Fitting a nanobody to the helices of a DUF465 protein

One glutamate stood out on this target, a DUF465 domain-containing protein from Thermodesulfobacteriota. It sat on a helix where three consecutive residues of the starting nanobody hydrogen-bonded to it through their backbone. All structures and binding changes here came from a computational model judging predicted interfaces, and none was measured.

Target: MEPRDEAIAKILVKESEEFRREMEAHQRYERILEELNRRPHLTPEEEMERKKIQKLKLAGKDRMARMILAYRKAHPEVGS

Starting nanobody: QVQLQESGGGLVQAGGSLRLSCAASGSIDRSGSMGWYRQAPGKQREFVAISGFVTTDYAGSVKGRFTISRDNAKNTVYLQMNSLEPEDTAVYYCNVQDDGREYWGQGTQVTVSA

In silico complex, binder last:
């Protein structure tokens, strides 16, 4: 993550409930995926849920990136 | 439309236990996630626990003390809260995420006295 985007993310954590919820969800998905990935074998149900969580994680990361970009465009002075 | 009904809140002394329930009505896909958030006065709502189809996750502050479980036949999620502390005092909200939709319950008050 670029330093400017990290600065904006810190601001959004303070100012946006939506961004905080996306961050919390992202951390949760990482924990679940770490646990699933530690297992030597997954059931078909576990494999299906891993794929679902991977997709949810990517979608959430993309939403956070869009929030950072929107903030950057609205506040060009930040991290310039 | 999905409606959520929480129950099981109340007043308990520190060290005690409570079990919260949340029943979902309406049409939901049983593969969705069900979980719990809480909000203490003057604080932001925070994650407590979530159950997916075959996975669970907990906030660090409750891990080892709280246990989430669900009964998919009844569309009901439970939160067993043991070793309660005054810092657990909050309104507890049921949350369901299904097929891109999110639903919240009305909340149930949990008060833990010293």
């Amino acid at each position: 993550m670029e330093p400017r985007d990290e600065a904006i993310a810190k601001i959004l954590v303070k100012e946006s409930e939506e961004f905080r919820r996306e961050m919390e969800a992202h951390q949760r998905y990482e924990r679940i995926l770490e646990e699933l990935n530690r297992r030597p074998h997954l059931t078909p149900e576990e494999e299906m849920e891993r794929k679902k969580i991977q997709k949810l994680k990517l979608a959430g990361k993309d939403r956070m990136a869009r929030m950072i970009l929107a903030y950057r465009k609205a506040h060009p002075e930040v991290g310039s | 439309q999905v409606q959520l009904q929480e129950s099981g809140g109340g007043l308990v002394q520190a060290g005690g236990s409570l079990r919260l329930s949340c029943a979902a009505s309406g049409s939901i896909d049983r593969s969705g996630s069900m979980g719990w958030y809480r909000q203490a006065p003057g604080k932001q709502r925070e994650f407590v626990a979530i159950s997916g189809f075959v996975t669970t996750d907990y906030a660090g502050s409750v891990k080892g003390r709280f246990t989430i479980s669900r009964d998919n036949a009844k569309n009901t999620v439970y939160l067993q809260m043991n070793s309660l502390e005054p810092e657990d005092t909050a309104v507890y909200y049921c949350n369901v995420q299904d097929d891109g939709r999110e639903y919240w319950g009305q909340g149930t008050q949990v008060t833990v006295s010293a």

Counting sequentially along each chain, without antibody numbering, that glutamate was the target's E49, held by the binder's F53, V54 and T55 in the CDR2 loop. The binder's D57 and E102 formed salt bridges with the target's R31 and R21, respectively. Each design added substitutions to the parent sequence, meaning the best nanobody so far.

The variant with S31->R in CDR1 and F53->K in CDR2 was predicted to bind on par with the parent sequence. The arginine kept a backbone hydrogen bond to the target's K52 and added packing on its M48. The lysine traded packing on the target's E45 for a salt bridge. These contacts brought no net gain, and the parent sequence stayed.

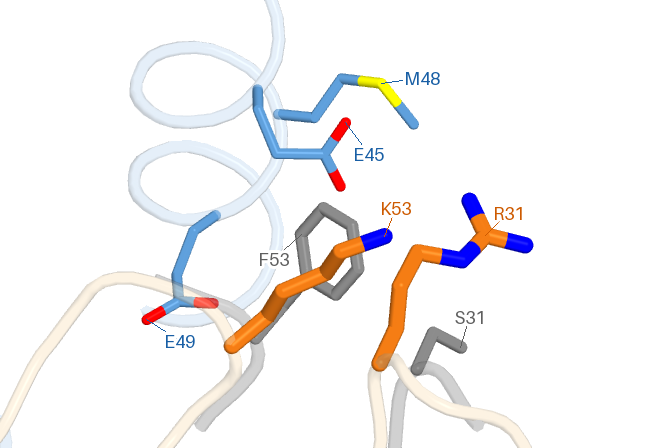
S31->R and F53->K near the target's E45, M48 and E49, with old side chains gray, new ones orange and target residues blue. The close-ups each come from a single predicted structure, whose polar contacts are dashed; a bond that most other predictions lack is treated as absent in the text.

With G52->S and Y58->W in CDR2, predicted affinity fell sharply. The original residues had only grazed the target's E49 and R31, respectively, yet the variant could not be placed convincingly. Such faint contacts did not explain the loss.

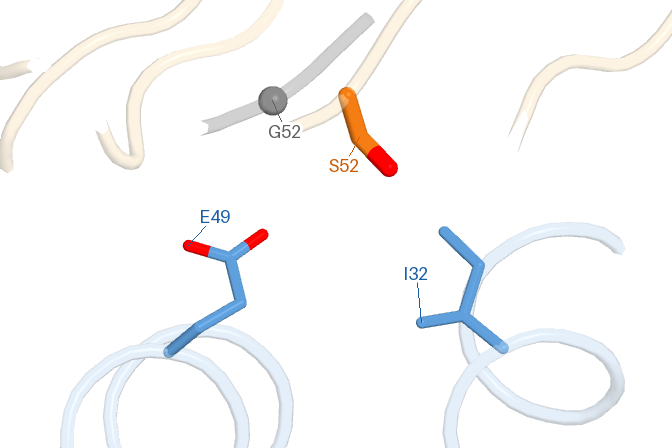
G52->S beside the target's I32 and E49.

I50->V and D57->E in CDR2, with N95->S in CDR3, greatly weakened modelled binding and left no reliable pose. The binder's I50 had rested on the target's R28, while its D57 lay against R28 and I32 and paired with R31. Shortening one side chain and lengthening the other may have spoiled that fit, even with the charge preserved.

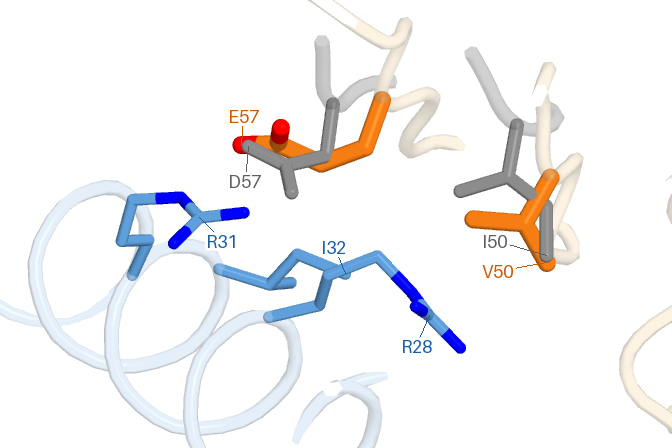
D57->E and I50->V by the target's R28, R31 and I32.

Computed affinity after N95->V and E102->F in CDR3 came out much lower, with the binding position uncertain. The asparagine had only brushed the target's R21, and the glutamate had formed a salt bridge with it. Two hydrophobic side chains may have been poor neighbors for that arginine.

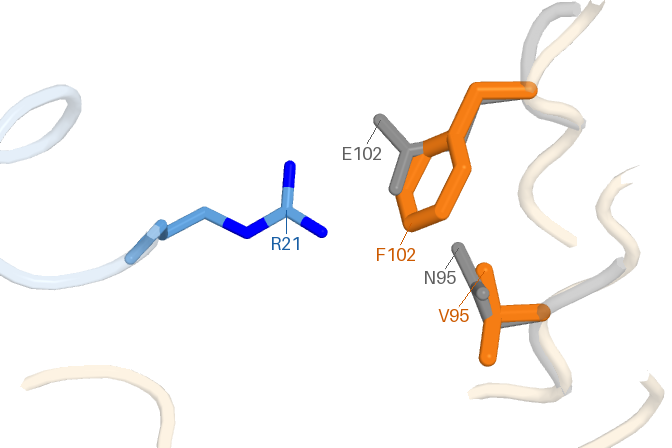
E102->F and N95->V near the target's R21, laid onto the parent's pose.

The F53->L and E102->Q variant was expected to bind about as well as the parent sequence, and was not kept. Leucine reproduced phenylalanine's packing on the target's E45 and its backbone bond to E49. Glutamine gave up the salt bridge to the target's R21, suggesting that this pairing was dispensable.

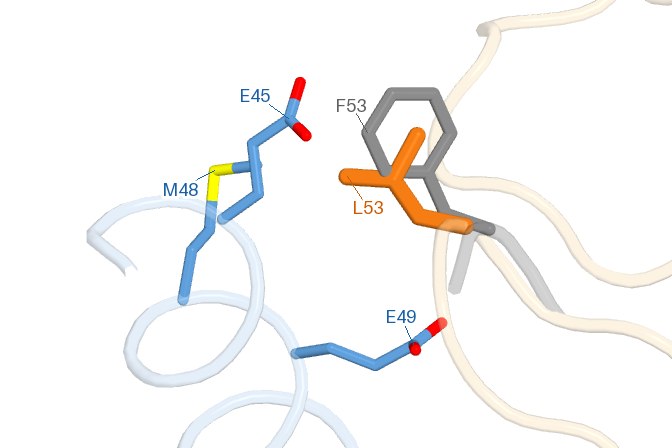
F53->L beside the target's E45, M48 and E49.

With T56->D, D57->F and E102->Q, predicted affinity dropped steeply and no dependable pose emerged. The glutamine had just been tolerated, so suspicion fell on the CDR2 pair. One placed a charge where threonine had skimmed the target's hydrophobic I32, and the other removed the acid that paired with its R31.

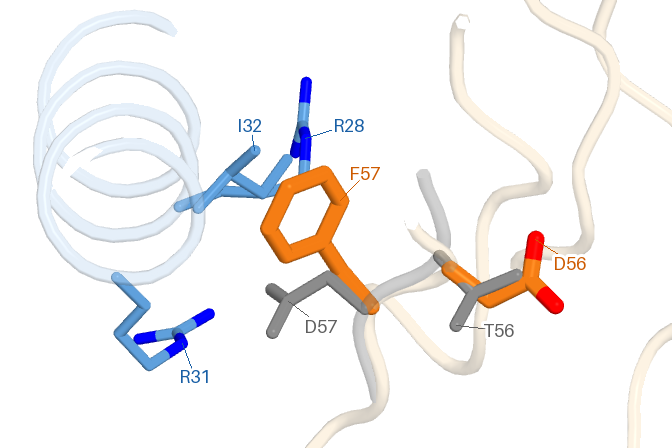
D57->F and T56->D by the target's R28, R31 and I32, laid onto the parent's pose.

S33->F in CDR1, F53->I in CDR2 and Q97->E in CDR3 strengthened modelled binding, and this design became the parent sequence. Serine had made no lasting contact, whereas phenylalanine lay against the target's E49, K52, I53 and L56. The binder's new isoleucine kept the backbone bond to E49, and its glutamate only grazed the target's Y29. Covering hydrophobic helix surface with a ring was a plausible source of the gain, though the three substitutions were not separated.

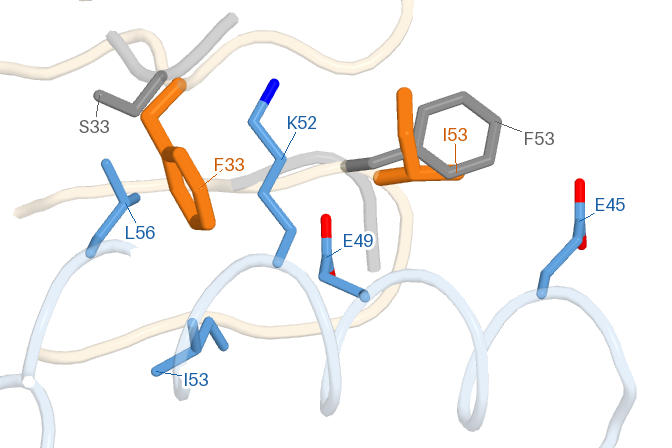
S33->F and F53->I against the target's E45, E49, K52, I53 and L56.

Computed affinity following F33->A and I53->V turned out far lower. Alanine lost all the ring's packing, while valine retained the backbone bond to the target's E49. Uncovering the helix probably hurt in this parent sequence, but the valine could also have contributed.

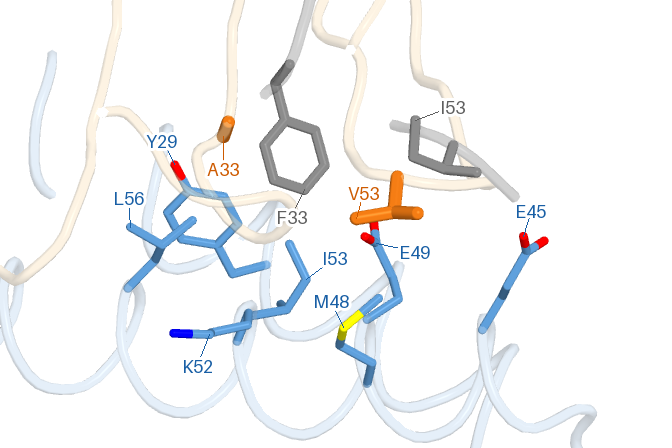
F33->A and I53->V with the target's Y29, E45, M48, E49, K52, I53 and L56.

The I50->V and V54->L variant was predicted to bind much more weakly, with no trustworthy pose. The binder's V54 had nestled against the target's E45, E46 and E49, where leucine's different branching may have fitted badly. Its I50 had only a faint contact with the target's R28 by then, although I50->V had now appeared in two steep declines.

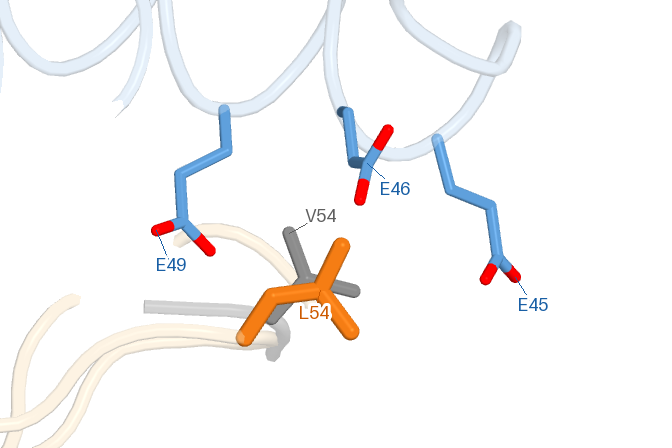
V54->L beside the target's E45, E46 and E49.

With G52->P and T55->F, expected affinity decreased sharply. Proline packed on the target's E49. Phenylalanine kept threonine's backbone bond and its contact with the target's I32, but lost the side-chain hydrogen bond to E49 and the packing on L36 and E49. The binder's framework picked up contacts with the target's E17 and R21, so a rigid proline may have shifted how the whole nanobody sat.

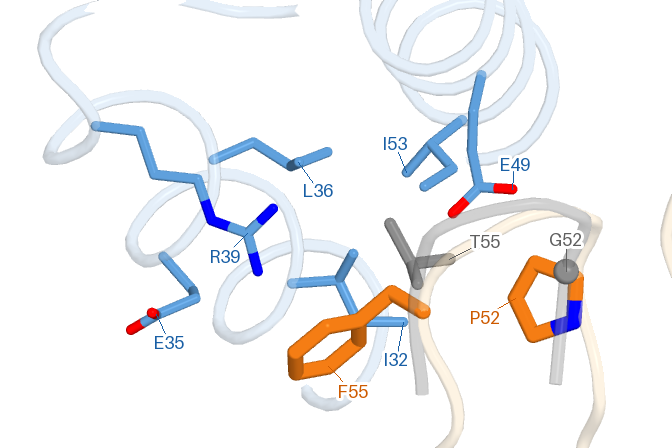
T55->F and G52->P among the target's I32, E35, L36, R39, E49 and I53.

F33->Y and I53->V severely weakened modelled binding, leaving the pose unresolved. Tyrosine added a polar hydroxyl to a ring that had lain on the target's I53 and L56, which could have been costly to bury. However, I53->V accompanied both this substitution and F33->A, and might have accounted for both losses.

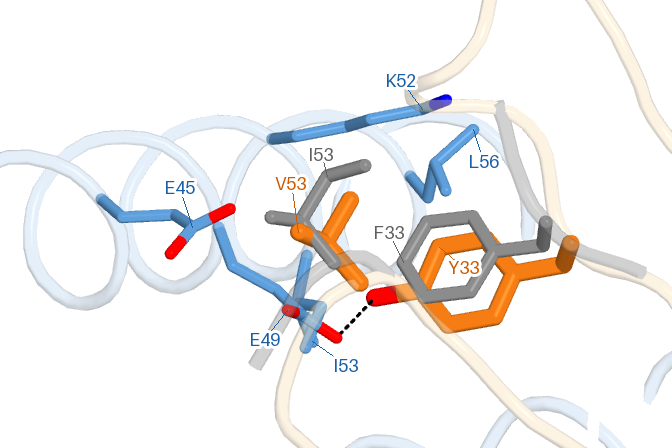
F33->Y and I53->V near the target's E45, E49, K52, I53 and L56.

Predicted affinity after I53->P, V54->I and D57->N was far lower, and the complex had no convincing arrangement. Proline lacks a backbone NH to donate, so it may have disrupted the loop's hold on the target's E49. Isoleucine added bulk beside the target's E45 and E46, and asparagine removed the charge facing its R31.

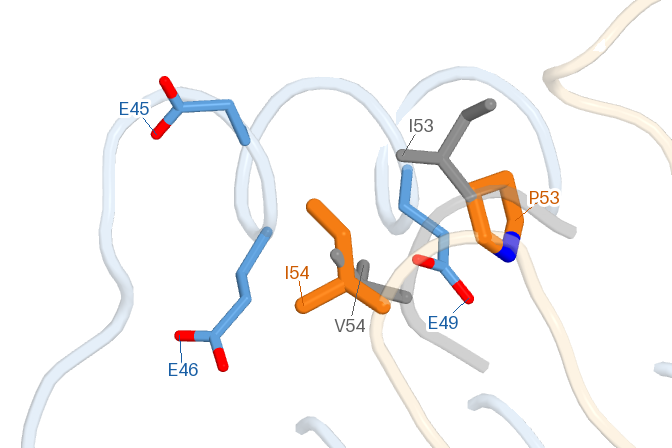
V54->I and I53->P by the target's E45, E46 and E49.

The S31->M and G52->L variant was predicted to bind more strongly, and became the parent sequence. Methionine packed on the target's M48 while keeping the backbone bond to K52. Leucine reached the target's I32, E49 and I53, apparently filling space that glycine had left empty. The binder's F33 traded contact with the target's E49 for Y29, and its T55 lost packing on L36 and E49. Added hydrophobic burial presumably outweighed those losses.

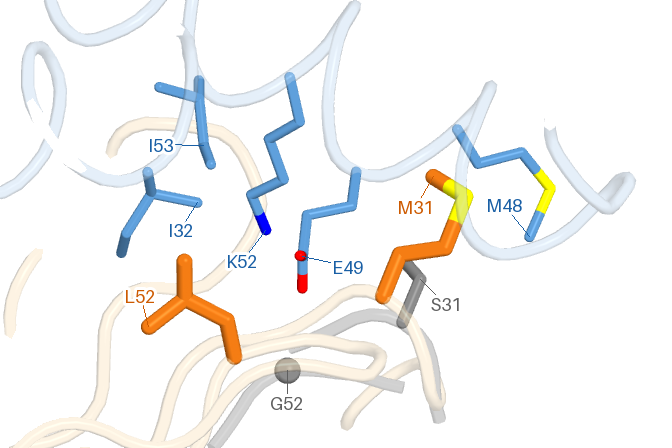
G52->L and S31->M against the target's I32, M48, E49, K52 and I53.

With F33->S and E97->Q, which restored two starting residues, computed affinity stayed about level and the parent sequence remained. Serine gave up nearly all the ring's packing. Glutamine stayed on the target's L56 and swapped a salt bridge with K52 for a hydrogen bond to R63. The ring was therefore not indispensable here, perhaps because the binder's M31 and L52 now supplied hydrophobic contact nearby.

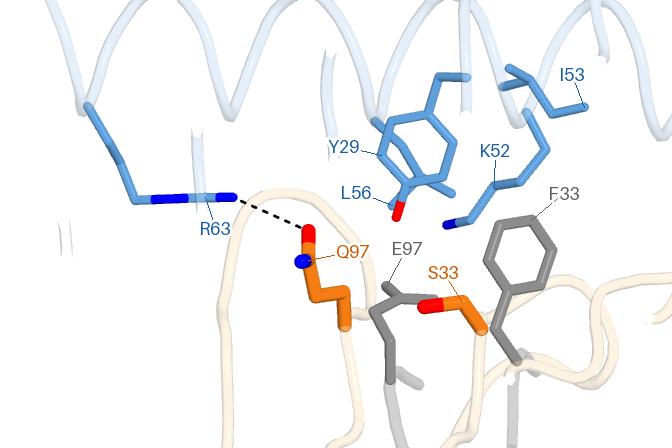
F33->S and E97->Q with the target's Y29, K52, I53, L56 and R63.

R30->F in CDR1 and V54->R in CDR2 left modelled binding essentially as it was, and were not carried forward. Neither residue at binder position 30 held a steady contact. The new arginine preserved valine's contacts and added a salt bridge to the target's E45, showing that a long, flexible side chain could fit. Meanwhile the binder's M31 and F33 lost their hold on the target's K52, possibly cancelling any benefit.

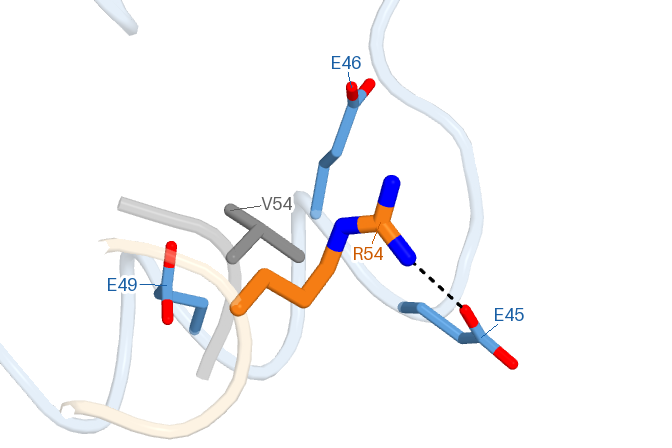
V54->R beside the target's E45, E46 and E49.

Expected affinity following R30->K and E102->D was about unchanged, so the parent sequence stood. Lysine, like arginine, found no stable partner. The shorter aspartate hardly reached the target's R21, again suggesting that this salt bridge contributed little.

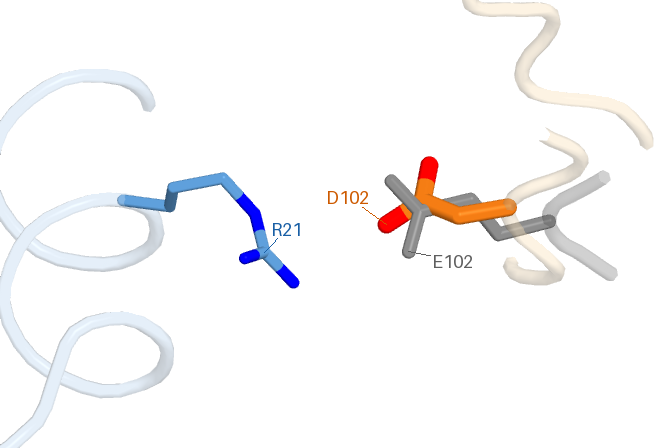
E102->D near the target's R21.

The variant with G32->N in CDR1 and T55->H in CDR2 was predicted to bind more tightly, and took over as the parent sequence. Asparagine, like glycine, only brushed the target's K52. Histidine kept threonine's contact with the target's I32 and its bonds to E49, while adding packing on L36 and E49 and a hydrogen bond to E35. A polar ring seemed well suited to this mix of hydrophobic and acidic residues, making it the likelier contributor.

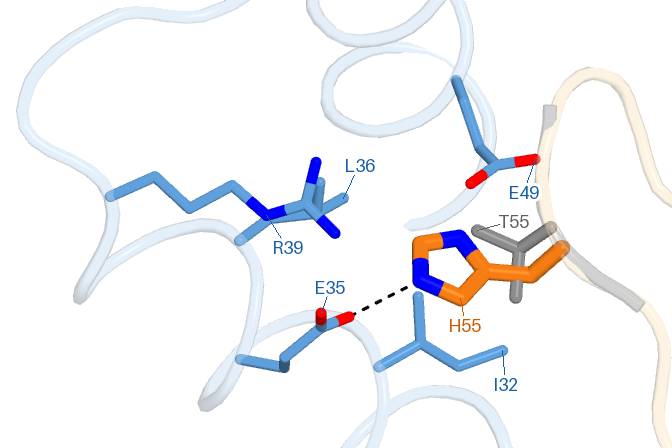
T55->H among the target's I32, E35, L36, R39 and E49.

With M31->L and H55->F, predicted affinity held roughly steady, and the parent sequence was retained. Leucine matched methionine's contacts. Phenylalanine lost both side-chain hydrogen bonds but packed on the target's I32, E35 and L36, so filling this space may have mattered more than those bonds. Its tolerance here also cast suspicion on proline in the earlier G52->P and T55->F design.

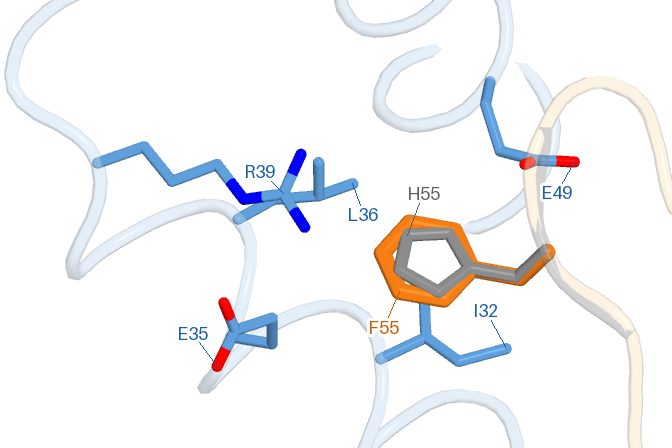
H55->F among the target's I32, E35, L36, R39 and E49.

The best design overall carried S31->M, G32->N, S33->F, G52->L, F53->I, T55->H and Q97->E. It had a confidently modelled interface and was predicted to bind far better than the starting nanobody.

Final nanobody: QVQLQESGGGLVQAGGSLRLSCAASGSIDRMNFMGWYRQAPGKQREFVAISLIVHTDYAGSVKGRFTISRDNAKNTVYLQMNSLEPEDTAVYYCNVEDDGREYWGQGTQVTVSA

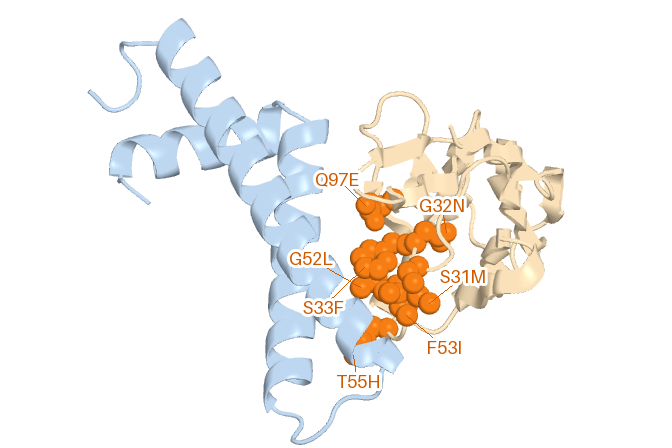
The final complex, with the target pale blue, the binder pale orange and side chains that differ from the start as orange spheres.

Taken together, the predictions favored a binder that held the target's E49 through the backbone of positions 53 to 55 and surrounded that anchor with packing. On the binder, this meant methionine or leucine at 31 against the target's M48, leucine at 52 by its E49, and a ring at 55 over its I32 and L36. Phenylalanine at 33 covered the target's I53 and L56, though it could be spared in a later background. Binder position 53 accepted several larger side chains, and 54 accepted valine or arginine.

The predictions also favored retaining the binder's I50 and D57 opposite the target's R28 and R31, since every design that altered either fared far worse. Proline at binder positions 52 or 53, valine at 53, leucine or isoleucine at 54, and the pairs G52->S with Y58->W and N95->V with E102->F were likewise best avoided, although no substitution was tested alone. Adding salt bridges to the target's E45 or losing the one to its R21 coincided with little change in modelled binding, whereas each improvement came with more packing on the helices.